Mutating a nanobody against a DUF3764 domain-containing protein

The target is a DUF3764 domain-containing protein from Rhodobacterales, and the sequence used may be one domain of it. The site combines a helical surface with neighbouring strands and a loop. The binder is a 116-residue nanobody. All structures and changes in binding described here come from computation, not experiment.

Target sequence: MKTQVMTFNISNTFEEWVESFDSHRELQAAAGMMPLFRGPHEDDPQKVCVVIQVEDDAKLAAFMAENEASILESGHLLHTTESNTYL

Starting nanobody: QVQLQESGGGLVQAGGSLRLSCAASGNIDFIWLVGWYRQAPGKEREFVAGIGFVVTEYADSVKGRFTISRDNAKNTVYLQMNSLKPEDTAVYYCAALGFLRGQHYWGQGTQVTVSS

Co-folded model of the target and the binder:
């Protein structure tokens, strides 16, 4: 079980992005992923932090591969992503 | 460890074309995003183009002129640069981002010089 802390920029509003993020909850759960937090930076609503527990690295990779297009369409600017993993 | 090796830079006249390559080796199983960044002298490094598993992203300044692609069998990402302009002159860096490590892995860079 690992905890991933992710930050990235979005091209839309937080409200639009979070609706899309929350819509993936069943797919995340099926992939062994459990979001613990999602919220905007206090000074920059275009910067988002997600904290997510991950059971299996291979399932995470498969989830990202299967959902990459919808993640981009949600406003997530993929090249801005920074990620750190904790045990 | 991930190693990135750029190639394909050089001197070209304005309006010309170049293709850059970024070959990845080492522990690459968890690499998600590969991208190109560039840095002109005295300027900050800027994003140019990126590719994930199936999607691509482009900086506005290069849309319609540059195309990023990936050959998974060769673990290589390409940047096709067409209609080059003097303002495209920079050192171009390949960078990779992994899923589980927040580290960007960087190549050593390749010089692109566009003469008028």
């Amino acid at each position: 079980m690992k905890t991933q802390v992710m930050t990235f920029n979005i091209s839309n509003t937080f409200e639009e992005w979070v609706e899309s993020f929350d819509s993936h909850r069943e797919l995340q759960a099926a992939a062994g992923m459990m979001p613990l937090f999602r919220g905007p930076h206090e000074d920059d609503p275009q910067k988002v932090c997600v904290v997510i527990q991950v059971e299996d690295d291979a399932k995470l990779a498969a989830f990202m591969a299967e959902n990459e297009a919808s993640i981009l369409e949600s406003g997530h600017l993929l090249h801005t992503t920074e990620s750190n993993t904790y045990l | 460890q991930v190693q990135l090796q750029e190639s394909g830079g050089g001197l070209v006249q304005a309006g010309g074309s170049l293709r850059l390559s970024c070959a990845a080796s080492g522990n690459i199983d968890f690499i998600w995003l590969v991208g190109w960044y560039r840095q002109a002298p005295g300027k900050e490094r800027e994003f140019v183009a990126g590719i994930g598993f199936v999607v691509t992203e482009y900086a506005d300044s290069v849309k319609g002129r540059f195309t990023i692609s990936r050959d998974n069998a060769k673990n290589t990402v390409y940047l096709q640069m067409n209609s080059l302009k003097p303002e495209d002159t920079a050192v171009y860096y390949c960078a990779a981002l992994g899923f589980l490590r927040g580290q960007h892995y960087w190549g050593q860079g390749t010089q692109v010089t566009v003469s008028s």

Residues are numbered sequentially along each chain, not by an antibody scheme. At the start, binder W32 and L33 in CDR1 rest on target L78, while binder residues 53 to 55 in CDR2 hydrogen-bond to target E68 through their backbone. Binder E57 meets target L72, L78 and H79, and CDR3 runs beside the strand carrying target S83 and T85. All mutations are in the binder, and each design is made from and compared with the running best, initially the starting nanobody.

1. F30L+L33G+F99Y+G102L is predicted to bind far worse. Glycine at 33 gives up the packing on target L78. Binder Y99 lies against target M6, M64 and T81 without the former backbone hydrogen bonds to target Q4 and S83, and the backbone pairing between binder 102 and target S83 disappears. Losing both packing and strand contacts probably explains the drop.

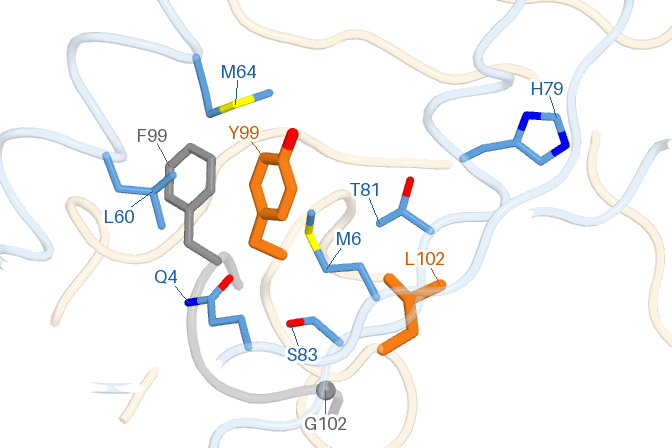
F99Y and G102L near target Q4, M6, M64, T81 and S83, with old side chains gray, new ones orange and target residues blue. Only one of the repeated predictions is pictured each time, with dashes for its possible hydrogen bonds; some don't hold up in repeat predictions, and the text doesn't count them.

2. F30Y+F53A leaves predicted binding about the same, and the running best stands. Binder Y30 only grazes target A61. In CDR2, alanine loses the ring's packing on target M64, A65 and E68 but keeps the backbone hydrogen bond to E68, suggesting that the main chain matters more here than the side chain.

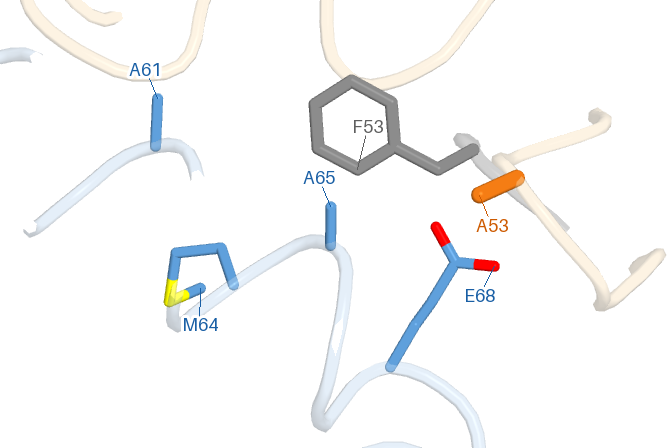
F53A beside target A61, M64, A65 and E68.

3. F30L+V54I comes out level in the prediction and is not kept. Neither residue at binder position 30 makes a steady contact. Binder I54 retains the backbone hydrogen bond to target E68 without valine's packing, which again seems dispensable.

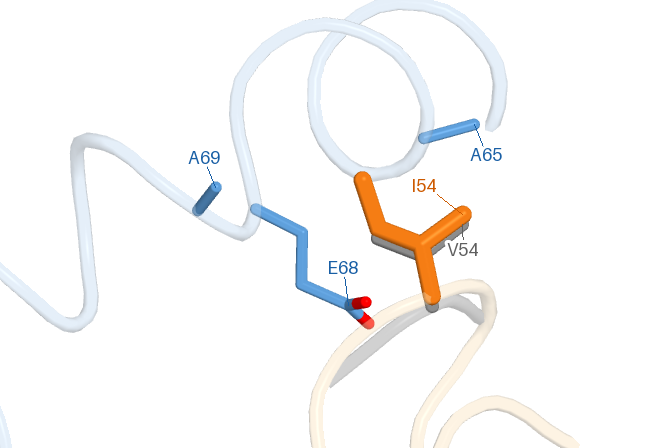
V54I beside target A65, E68 and A69.

4. W32R+V55H is predicted to bind worse. Binder W32 packed on target M64, L78 and T81 and hydrogen-bonded to E68, whereas arginine only brushes these residues. Binder H55 keeps contact with target L72 but loses the backbone bond to E68. Despite gains elsewhere, a flexible, charged side chain seems a poor substitute on this largely nonpolar patch.

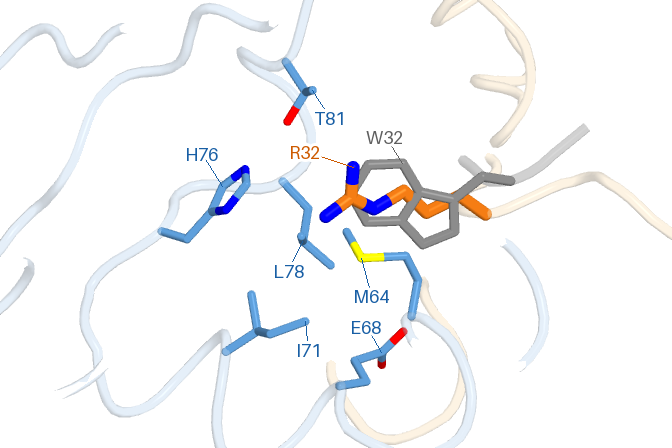
W32R among target M64, E68, I71, H76, L78 and T81.

5. F53W+E57G+L100Y+G102R comes out far behind in the prediction, with no reliable placement on the target. Glycine removes the side chain through which binder E57 hydrogen-bonded to target H79 and the backbone of L78 and H79. Arginine also adds bulk where binder G102 paired with target S83. Either could be costly, but the effects cannot be separated.

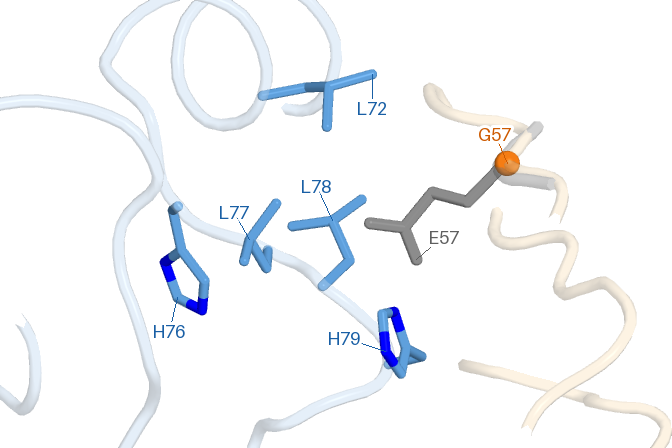
E57G near target L72, L78 and H79, with the variant laid onto the earlier design's pose.

6. With W32E+L33N, the nanobody is predicted to bind worse. Of the tryptophan's partners, binder E32 keeps only target M64, and binder N33 scarcely reaches target L78. Polar groups probably cover this surface poorly, and the new carboxylate may also be repelled by target E68.

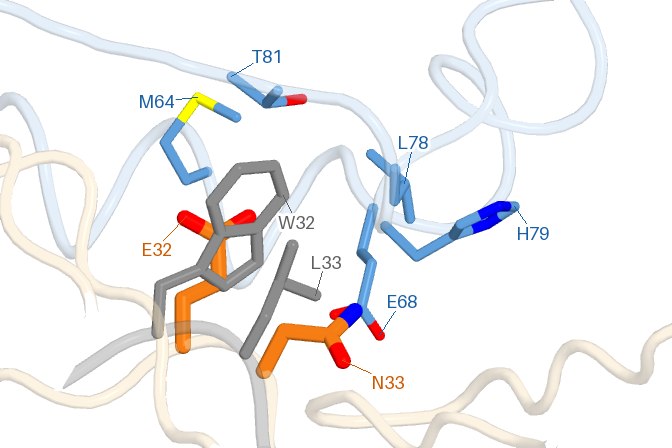
W32E and L33N near target M64, E68, L78, H79 and T81.

7. F30W+G52Q+F99V+R101H is predicted to bind far worse, and its position on the target is uncertain. Of the replaced binder residues, only F99 made substantial contacts, including packing on target A61 and M64. Valine may be too short to reach them, or glutamine may crowd the space between binder G52 and target E68.

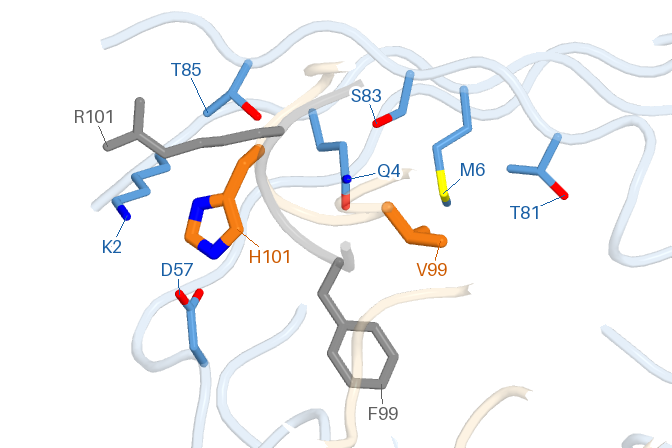
F99V and R101H near target Q4, M6, D57, T81, S83 and T85.

8. F53E+H104R comes out ahead in the prediction and becomes the running best. Binder E53 sheds the aromatic packing but keeps its backbone bond to target E68. In CDR3, where H104 hardly met target T81, the longer arginine donates hydrogen bonds to the backbone of target H79 and T81. These bonds are a plausible source of the gain, though neither mutation is tested alone.

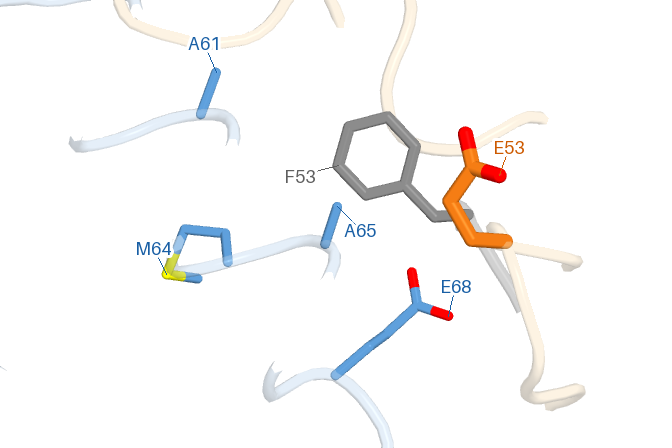
F53E beside target A61, M64, A65 and E68.

9. G52E+E53M+V54A+R104K falls behind the running best in the prediction, and the pose shifts. Binder E52 hydrogen-bonds to target S70 and packs on L72 and L78, but binder positions 53 and 54 lose their backbone bonds to target E68. Binder K104 does not reproduce arginine's bonds, and W32 moves toward target M6 and I71. The new contacts apparently fail to repay those lost.

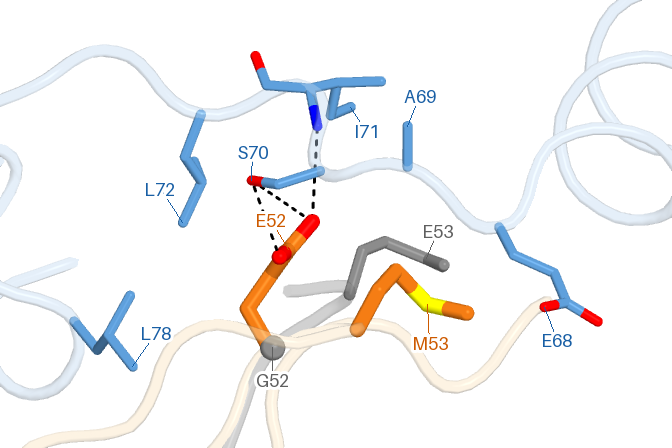
G52E and E53M near target E68, S70, L72 and L78, with the old binder laid onto the new pose.

10. L33N+V55Q is predicted to bind far worse and yields no dependable pose. Binder L33 and V55 had packed on target L78 and L72, respectively. Both replacements are amides, which are costly to bury without hydrogen-bond partners and may suit these leucines poorly.

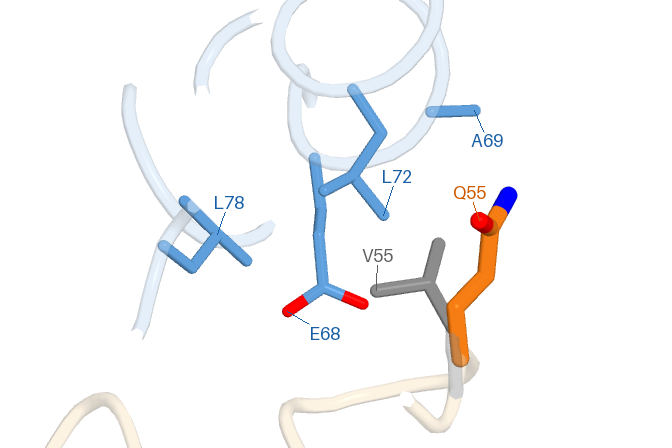
V55Q near target E68, A69, L72 and L78.

11. The prediction puts E57V+F99Y+R101P+G102A far behind, without a settled binding arrangement. Valine cannot supply the side-chain hydrogen bonds of binder E57. In CDR3, tyrosine adds a hydroxyl near nonpolar target L60, A61 and M64, while proline and alanine may restrict the backbone beside target S83.

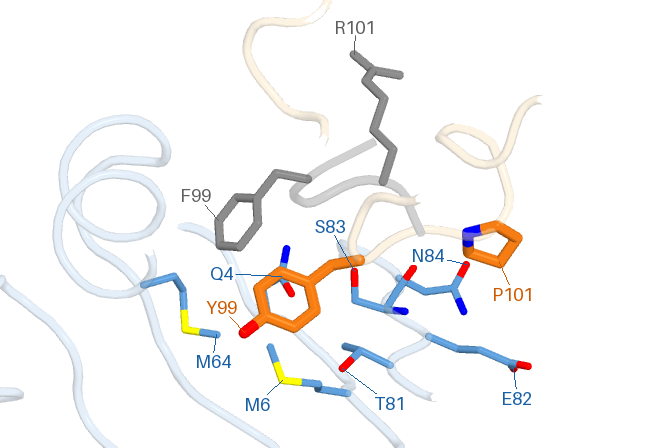
F99Y and R101P near target Q4, M6, M64, T81 and S83, with the variant laid onto the earlier design's pose.

12. E57S+F99L+L100M+R104V is predicted to bind far worse, and no trustworthy pose emerges. The mutations at binder 99 and 100 preserve hydrophobic character. The likelier problem is that shortening both binder E57 and R104 removes the side chains that bonded to the target backbone around H79.

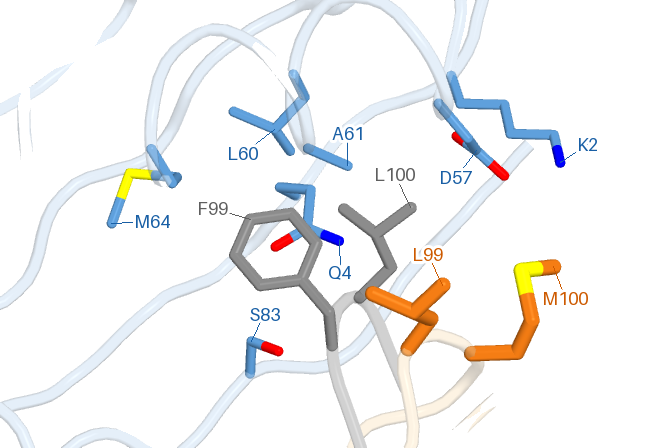
F99L and L100M near target Q4, D57, L60, A61 and M64, with the variant laid onto the earlier design's pose.

13. G52S+E57A comes out far behind in the prediction, with its docking unresolved. Binder G52 made only slight contact with target E68, whereas E57 both packed and hydrogen-bonded at target L78 and H79. Losing the glutamate is the more obvious explanation, although serine at 52 may contribute.

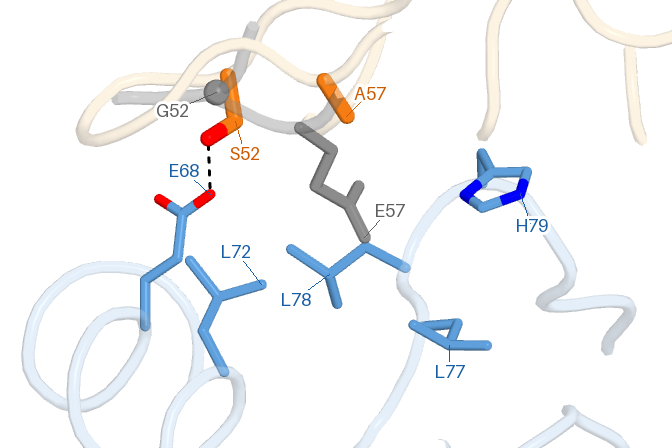
E57A and G52S near target E68, L72, L77, L78 and H79.

14. L33I+V55T is predicted to bind better, and both mutations enter the running best. Binder I33 keeps the packing on target L78 and extends it to H79. Binder T55 preserves valine's contacts, reaches target L78 and adds a hydrogen bond to E68. Threonine probably fits because it has valine's branched shape plus a hydroxyl for the carboxylate, though the gain belongs to the pair.

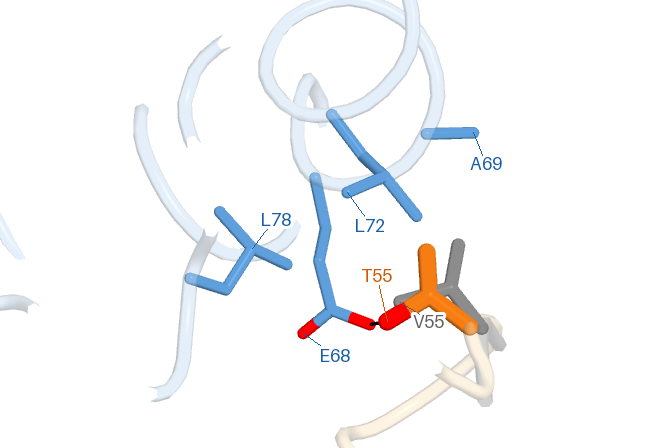
V55T beside target E68, A69, L72 and L78.

15. G52A+F99L comes out behind in the prediction. Binder A52 now packs on target E68, while binder W32 loses its hydrogen bond to that residue, so the added methyl may disturb the local fit. Binder L99 stays on target L60 and M64, trades M6 for A61, and makes its backbone bond to Q4 instead of S83.

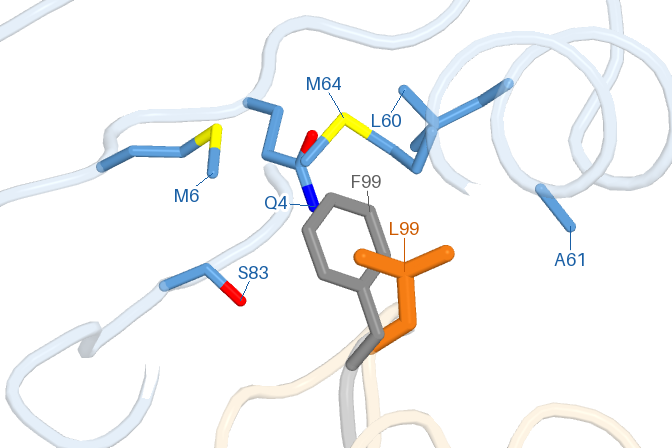
F99L among target Q4, M6, L60, A61, M64 and S83.

16. W32L+V54T+G98H+F99L is predicted to bind better and becomes the running best. Binder L32 still covers target M64 and T81 but loses L78 and E68. Binder T54 keeps its backbone bond to target E68, and H98 only skims target S83. Binder L99 packs on target L60, A61 and M64, with backbone bonds to both Q4 and S83. Elsewhere, binder F30 gains packing on target D57 and A61, and G102 gains a backbone bond to target N84, while R104 loses its bond to target T81. Smaller hydrophobic side chains may let the loops seat more closely, and the result suggests that F99L alone does not explain design 15.

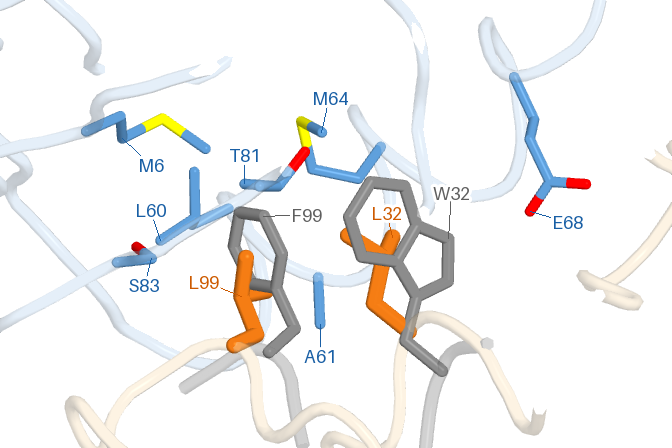
F99L and W32L near target M6, L60, A61, M64, E68, T81 and S83.

The best design overall is design 16, which carries W32L+L33I+F53E+V54T+V55T+G98H+F99L+H104R. It is predicted to bind far better than the starting nanobody, and its interface is modelled with confidence.

Final nanobody: QVQLQESGGGLVQAGGSLRLSCAASGNIDFILIVGWYRQAPGKEREFVAGIGETTTEYADSVKGRFTISRDNAKNTVYLQMNSLKPEDTAVYYCAALHLLRGQRYWGQGTQVTVSS

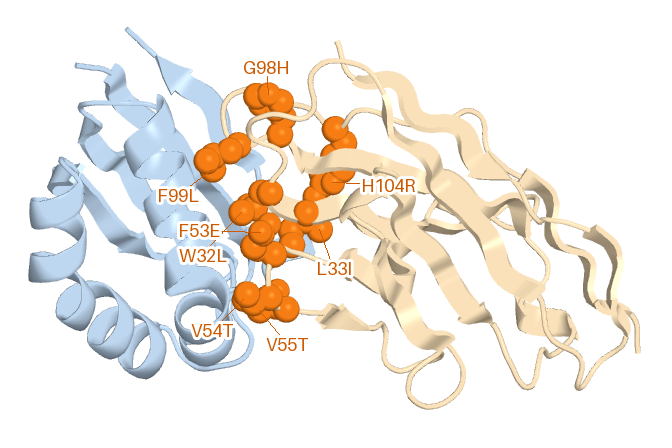
The whole final complex, with the target pale blue, the binder pale orange and side chains that differ from the start as orange spheres.

On this target, the predictions favor hydrophobic packing framed by hydrogen bonds, many involving backbone atoms. They favor nonpolar side chains at binder 32, 33 and 99, with leucine, isoleucine and leucine in the best design, covering target L60, A61, M64, L78 and T81. Target E68 is met by the backbone of binder 53 to 55, where 53 and 54 tolerate several side chains and 55 suits a small branched one, preferably threonine. The region around target H79 favors binder E57 and R104, and the strand at target S83 favors glycine at binder 102.

The predictions disfavor replacing binder E57, adding a side chain at G52 or G102, placing charged or polar groups at 32 or 33, and putting larger polar residues at 55. Because every design changes several residues at once, these preferences remain inferences from combinations.